Substitutions in a minibinder against a DUF2652 domain-containing protein

A helical tyrosine, with a ring to pack against and a hydroxyl to hydrogen-bond with, is the most distinctive residue of this site on the target, a DUF2652 domain-containing protein from Flavobacteriales. Beside it lies a patch of aliphatic side chains bordered by charged ones.

Target sequence: MNISHSAQDILHRYRNEAGAIKAEQGLILIPDVSGFTDFVPSICIEAGSYILRELLMAIMDSNRLGMKVSEVEGDAVLFYKFGLPPQIDLIIEQYEIMLKNFREKLDAIESLIDRKLNLSLKLVAHYGLFAEYAVGGFSKLYGNAVVQSHCLLKNTIQSSTYVLFTSELLNCSGSDRSFASEESYSYIDYKNRNLA

Starting minibinder, 85 residues: MSVEERRRAILERVRELVESDGYRNWVAVILQLYEISKDEDSSMEKRREGGRLYVRLRYREDGRERVLLYEVDYEREEIRLIEES

Here is the predicted structure of the unmutated complex.
């Protein structure tokens, strides 16, 4: 009798969780700190973690698209939003806001510690099918779109400062802007751009 | 945790960082002092003089103003407390 009650609780939980998990189309947007690998060994842990937290907070506080955060992983933030994608110009503006606020925070820190840091911000934007699910109190994403987005962080772009859009995203959003292009993505290089 | 408790914990950590030879810890010390300087009635001033950086923290504890002065030696990448009142 007690075993039957416990088994029913387990089955009820499983069914509810399984029924709640649904694959949907959505935006995946991953800002990533350029130069992080060389930065970590260049500074003590206490200072490095403080600086990284401030920069990540500046990125997260710059969210203007109503995106959710799935996780903060090292030097990157995994944003997502289910539904139709924003127009590509809004995604570009989102990156520009993140870059501006990132640079302002970085400049303030560099002035505070009287030391130049070689850090910048790049971003991958992708659109595709994925699901949100919970594991042990953490909200996780699952799907090929998630894998593809992370793989695209490793690319051949000769810049530390850019926004990259997959063909999947561009096909849904459209734009009259010119971009540099590869077979599966386009990008805009901000290495020497001034932001207004 | 109260502002005073948080500040006391930060200052204890700063002391540990300085006492552990201070080598390359000075950036962490400055950032921790800056955190305290955000508190009401607290402030931090910096002055660069040659190969040295002087950082003065003012804060209140138990109704008294406290002042700590640190010296950073850029060439050796070391920090030490040179005045406390």
């Amino acid at each position: 009798m007690n075993i039957s009650h416990s088994a029913q609780d387990i089955l009820h939980r499983y069914r509810n969780e399984a029924g709640a998990i649904k694959a949907e189309q959505g935006l995946i947007l991953i800002p990533d700190v350029s130069g992080f690998t060389d930065f970590v060994p260049s500074i003590c842990i206490e200072a490095g973690s403080y600086i990284l937290r401030e920069l990540l907070m500046a990125i997260m506080d710059s969210n203007r698209l109503g995106m959710k955060v799935s996780e903060v992983e090292g030097d990157a933030v995994l944003f997502y939003k289910f539904g139709l994608p924003p127009q590509i110009d809004l995604i570009i503006e989102q990156y520009e806001i993140m870059l501006k606020n990132f640079r302002e925070k970085l400049d303030a820190i560099e002035s505070l510690i009287d030391r130049k840091l070689n850090l910048s911000l790049k971003l991958v934007a992708h659109y595709g099918l994925f699901a949100e699910y919970a594991v042990g109190g953490f909200s996780k994403l699952y799907g090929n779109a998630v894998v593809q987005s992370h793989c695209l962080l490793k690319n051949t772009i000769q810049s530390s400062t850019y926004v990259l859009f997959t063909s999947e995203l561009l096909n849904c959003s459209g734009s009259d802007r010119s971009f540099a292009s590869e077979e599966s993505y386009s990008y805009i290089d901000y290495k020497n751009r001034n932001l207004a | 945790m109260s502002v005073e408790e948080r500040r006391r914990a930060i200052l204890e950590r700063v002391r540990e960082l300085v006492e552990s030879d201070g080598y390359r810890n000075w950036v962490a010390v400055i950032l921790q002092l800056y955190e305290i300087s955000k508190d009401e009635d607290s402030s931090m001033e910096k002055r660069r003089e040659g190969g040295r950086l002087y950082v003065r923290l003012r804060y209140r504890e138990d109704g008294r103003e406290r002042v700590l002065l640190y010296e950073v030696d850029y060439e050796r990448e070391e920090i030490r407390l040179i005045e406390e009142s």

All structures and binding effects described here are predicted by computation, and none has been measured in a laboratory.

At the start, the binder's second helix lays V27, I30, L31 and Y34 across a target surface that includes A47, Y50, I51, L112 and I113. Binder E35 hydrogen-bonds to that tyrosine, Y50, while binder R13 and R48 form salt bridges with target E46 and D114, respectively.

Trial 1 makes the substitution D62G in a binder loop, where the aspartate has no lasting contact with the target. Predicted affinity is essentially unchanged. The glycine makes no contact either, and the starting design is retained.

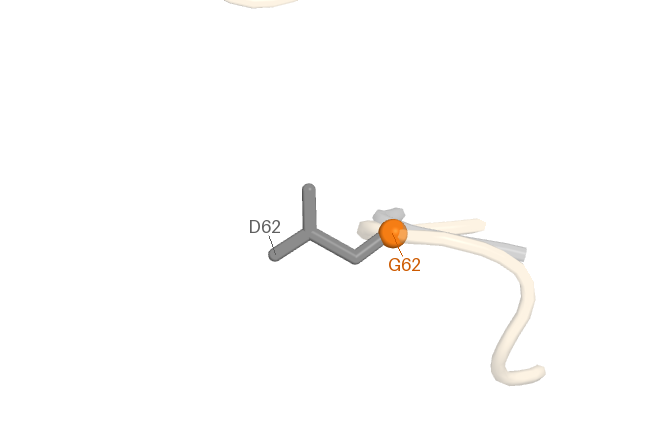
D62G, with the old side chain in gray and the new residue in orange; target residues, blue in close-ups, are too distant to be drawn here. Throughout, dashed lines are the polar contacts of just the one model drawn; the text goes by what most predictions agree on, which may be fewer bonds.

Trial 2 tests L53K on the binder's second strand, replacing a leucine that does not steadily touch the target. The variant is superior by the score and becomes the best design so far. The lysine hydrogen-bonds to the backbone of target L112 and forms a salt bridge with D114, so its reach and positive charge probably account for the gain. Elsewhere, binder R48 loses its bridge to D114, while binder W26, Y34 and E35 gain contacts with target I113, Y50 and R53, respectively.

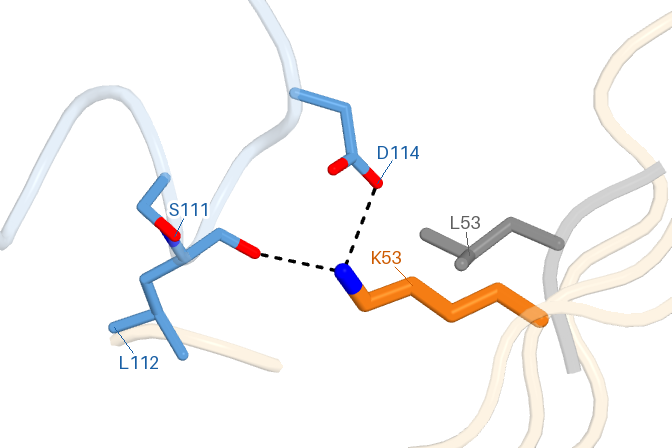
L53K with target S111, L112 and D114.

Trial 3 combines E35L + Y74F. Binder E35 packs against and hydrogen-bonds to target Y50 and pairs with R53, though it lies near the like charge of E54. Binder Y74, in a loop, hydrogen-bonds to target D114. Predicted affinity is far lower, and the pair is discarded. No reliable bound arrangement emerges. Both substitutions remove polar groups that engage the target, a plausible cause, but this trial cannot divide the blame.

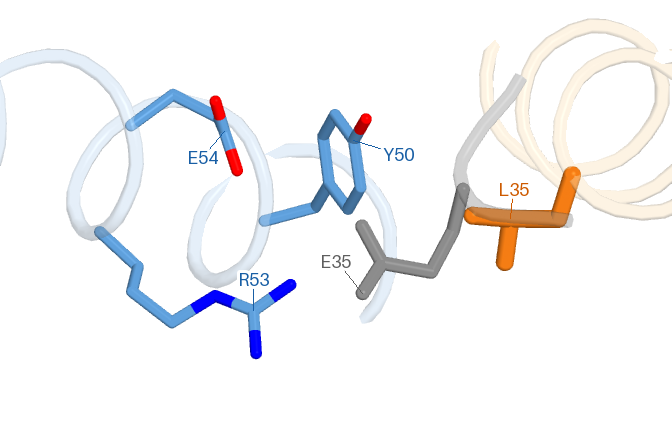
E35L with target Y50, R53 and E54.

In trial 4, Y23M replaces a binder loop tyrosine that only grazes target C44. The score is about level, so Y23 stays. The methionine finds no steady partner, which suggests that this position contributes little to the interface.

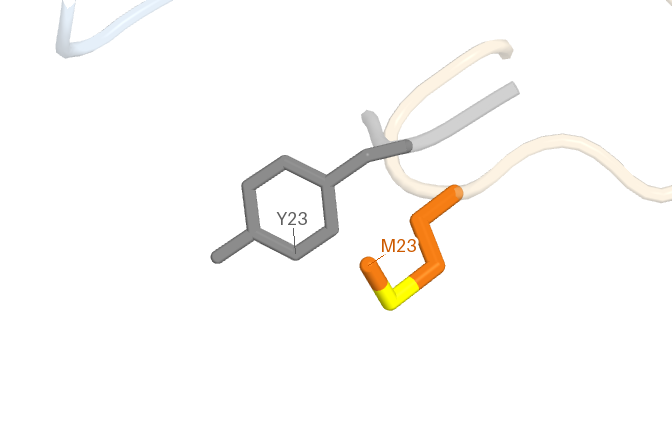
Y23M, with no target residue near enough to draw.

Trial 5 introduces Y34H on the binder's second helix, where the tyrosine rests against target Y50 and L112. This design is inferior by the score and is dropped. Histidine keeps the L112 contact but not the one with Y50, and binder K38 also loses a hydrogen bond to Y50. The smaller, more polar ring seems less able to span the two target helices.

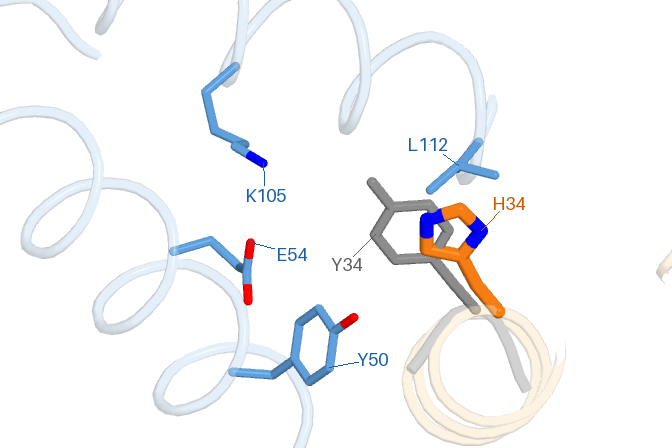
Y34H with target Y50, E54, K105 and L112.

Trial 6 makes K38V, one turn farther along the same helix. The lysine hydrogen-bonds to target Y50 and forms a salt bridge with E54, while sitting close to the positive R53. Predicted affinity falls sharply, and K38 is retained. The variant cannot be placed on the target with confidence. A short, nonpolar valine could make neither bond, and its branching near the backbone may also weaken the helix.

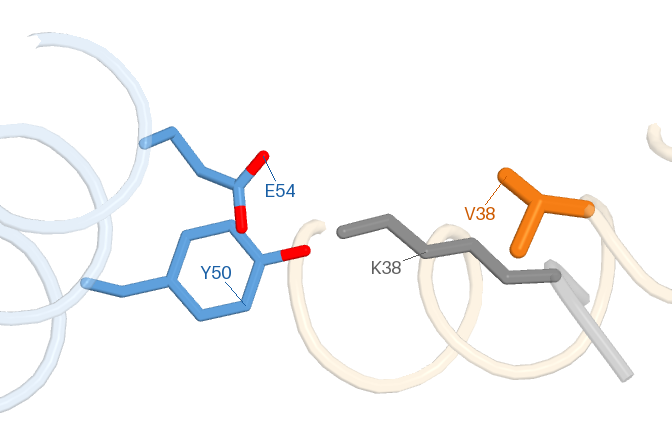
K38V with target Y50 and E54.

Trial 7 pairs R13Y + K38Y. Binder R13, on the first helix, has a salt bridge to target E46, and binder K38 has its bonds to Y50 and E54. By the score the result is far inferior, and neither substitution is kept. There is no dependable model of the complex. Removing two positive charges that face acidic residues is a likely reason, although the effect of R13Y alone is unknown.

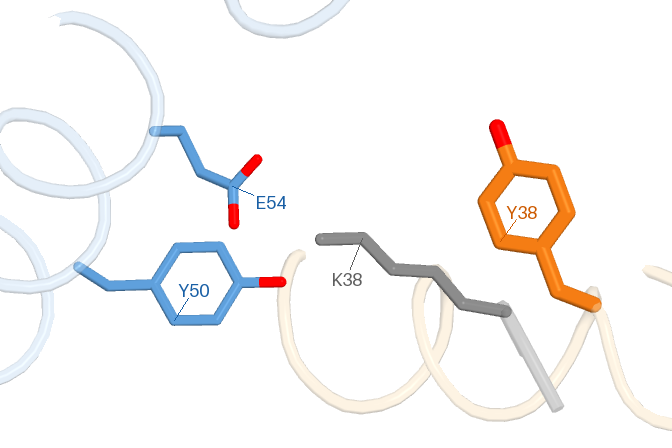
K38Y with target Y50 and E54.

Trial 8 tests E35V by itself, replacing the binder glutamate that engages target Y50 and R53. Predicted affinity is much lower than for the best design so far, so E35 stays. The binding geometry is again too uncertain to read. A change at this position is thus enough for a large loss, perhaps because the hydrogen bond and salt bridge outweigh any repulsion from target E54.

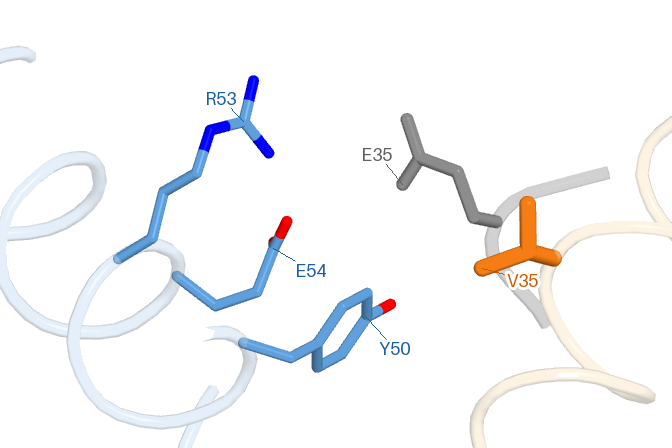
E35V with target Y50, R53 and E54.

Trial 9 places L31K in the middle of the binder's second helix, where leucine nestles among target A47, Y50, I51 and I113. The variant is far inferior by the score and is set aside. No trustworthy placement is found, presumably because burying a charged amine in this hydrophobic patch is costly.

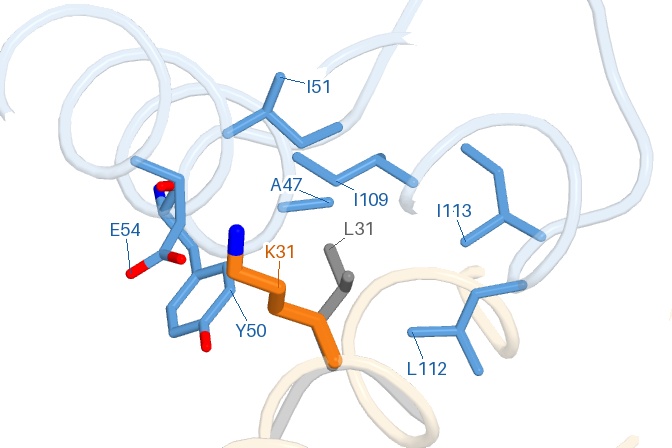
L31K laid onto the earlier design's pose, with target A47, Y50, I51, E54, I109, L112 and I113.

In trial 10, A28Y changes a second-helix alanine that lightly brushes target C44, E46 and A47. Predicted affinity is higher, and the substitution joins L53K in the best design so far. The tyrosine packs against E46 and A47, probably covering surface that a methyl group can hardly reach. Binder Y34 also gains a hydrogen bond to target K105.

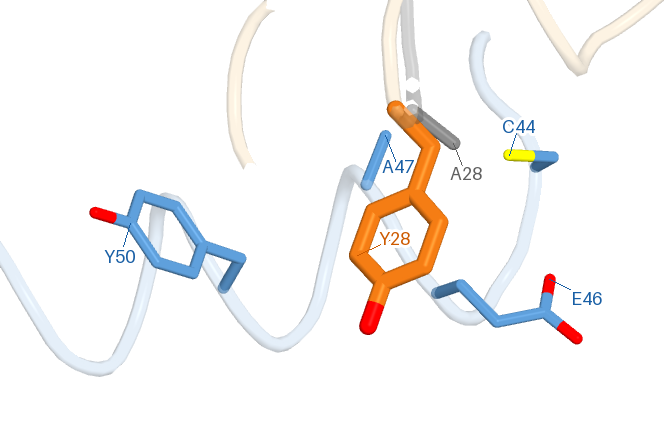
A28Y with target C44, E46, A47 and Y50.

Trial 11 makes E61D on the binder's second strand, at a glutamate with no persistent target contact. The score hardly moves, and the substitution is not carried forward. Aspartate keeps the charge and likewise stays out of the interface.

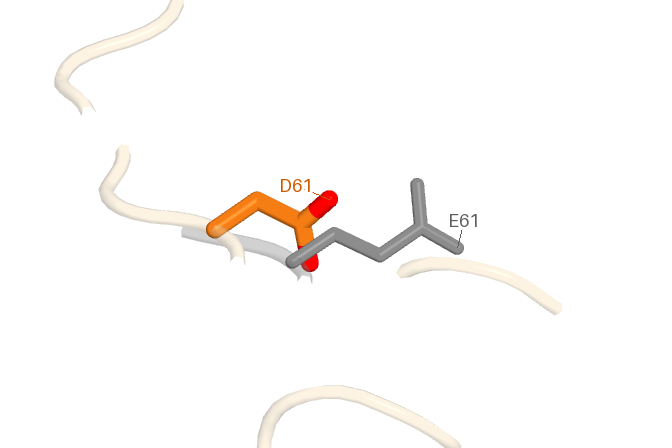
E61D, with no target residue within drawing distance.

Trial 12 tests K46N on the binder's first strand, where the lysine hydrogen-bonds to both the backbone and the side chain of target S111. The design is superior by the score and becomes the best design so far. Asparagine only skims S111 and L112, so the contacts do not explain the improvement.

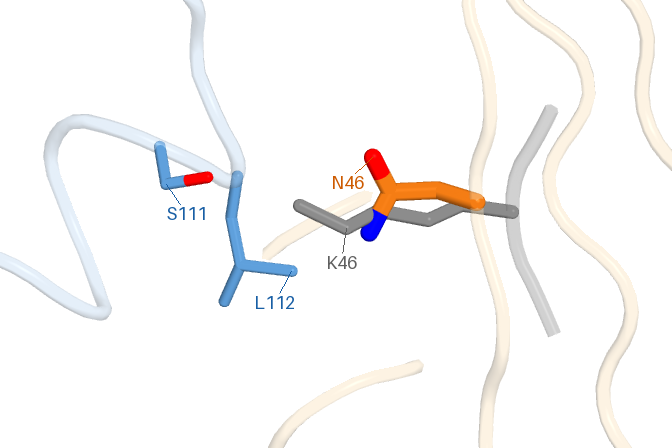
K46N with target S111 and L112.

Trial 13 applies Y28A, exchanging the binder ring that lies on target E46 and A47 for the original alanine. Predicted affinity is lower, so Y28 remains. Alanine is left with a faint touch on target C44. Together with trial 10, this supports the inference that the ring's packing is useful.

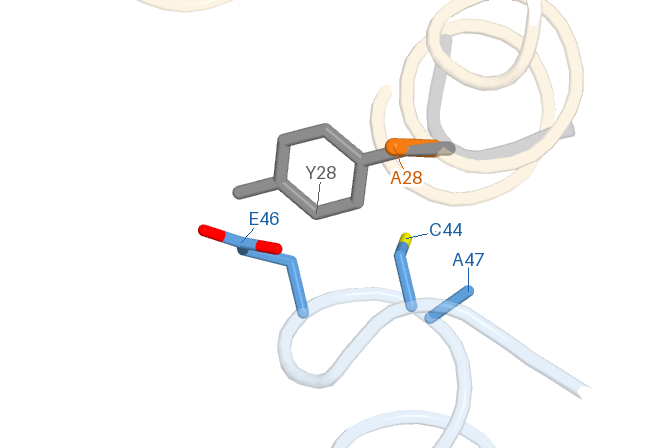
Y28A with target C44, E46 and A47.

Trial 14 makes E35S at the binder glutamate that still bonds to target Y50 and R53. The score ranks it far inferior, and it is rejected. Serine touches Y50 but makes neither the hydrogen bond nor the salt bridge, and binder Y34 no longer packs against Y50. Since a small polar residue fares badly, as the hydrophobic ones do, the position appears to need glutamate's length and charge.

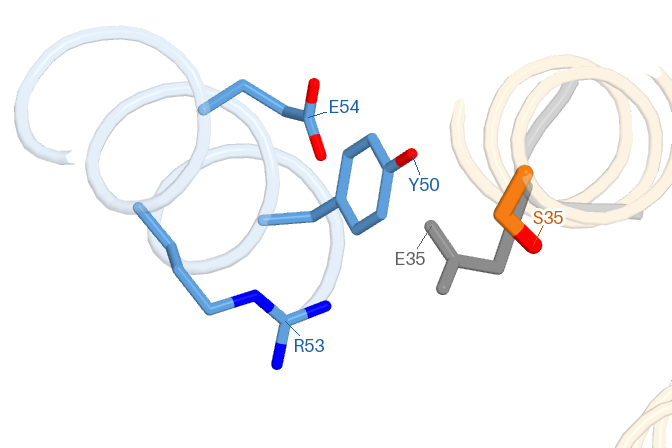
E35S with target Y50, R53 and E54.

Trial 15 combines V27E + Y74K. Binder V27, early in the second helix, leans on target I113, and binder Y74 packs against and hydrogen-bonds to target D114. The pair gives higher predicted affinity, and both enter the best design so far. E27 keeps the I113 contact, adds target I43 and forms a salt bridge with R115, while K74 lies against D114 and forms a salt bridge with it. Better charge matching along this target loop is a likely reason, but neither substitution is tested alone.

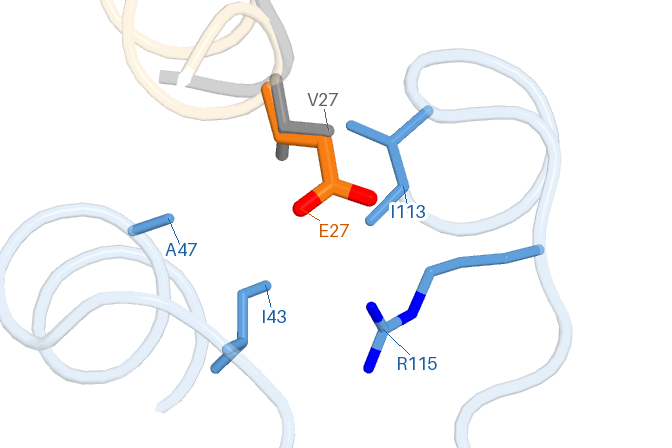
V27E with target I43, A47, I113 and R115.

Trial 16 tests L31M at the binder leucine surrounded by target A47, Y50, I51 and I113. Predicted affinity is far lower, and leucine is kept. Methionine touches the same residues, and binder Y28 gains contact with Y50. However, binder Y34 loses its contacts with target Y50 and K105, and binder N25 parts from target C44. With lysine also disfavored here, the patch may need leucine's branched shape as well as its hydrophobicity.

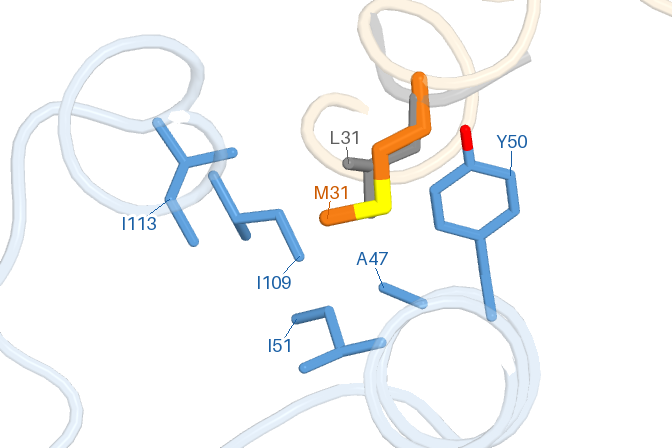
L31M with target A47, Y50, I51, I109 and I113.

The best design overall comes from trial 15 and carries V27E + A28Y + K46N + L53K + Y74K. It is far superior to the start by the score, and its interface is predicted with confidence.

Final sequence: MSVEERRRAILERVRELVESDGYRNWEYVILQLYEISKDEDSSMENRREGGRKYVRLRYREDGRERVLLYEVDKEREEIRLIEES

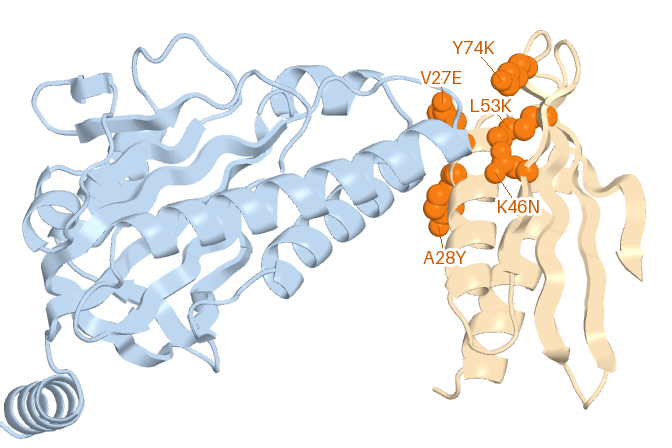
The final complex, with the target in pale blue, the binder in pale orange and side chains that differ from the start as orange spheres.

For this target, the predictions favor a binder helix that sets a leucine, L31, among target A47, Y50, I51 and I113. Large aromatic residues suit the turns on either side, with binder Y28 over target E46 and A47, and binder Y34 spanning Y50 and L112. Target Y50 is also best served by long, charged partners: binder E35 and K38 both hydrogen-bond to it while pairing with target R53 and E54, respectively. At the edge of the site, complementary charge is favored, with binder K53 facing target D114 and, supported only as a pair, binder K74 and E27 facing D114 and R115.

The predictions argue against lysine or even methionine at binder position 31, smaller side chains at 28 and 34, and uncharged replacements at 35 and 38. Asparagine is preferred to lysine at 46 for no evident structural reason, and the substitutions tried at 23, 61 and 62, which have little or no target contact, leave predicted affinity about the same.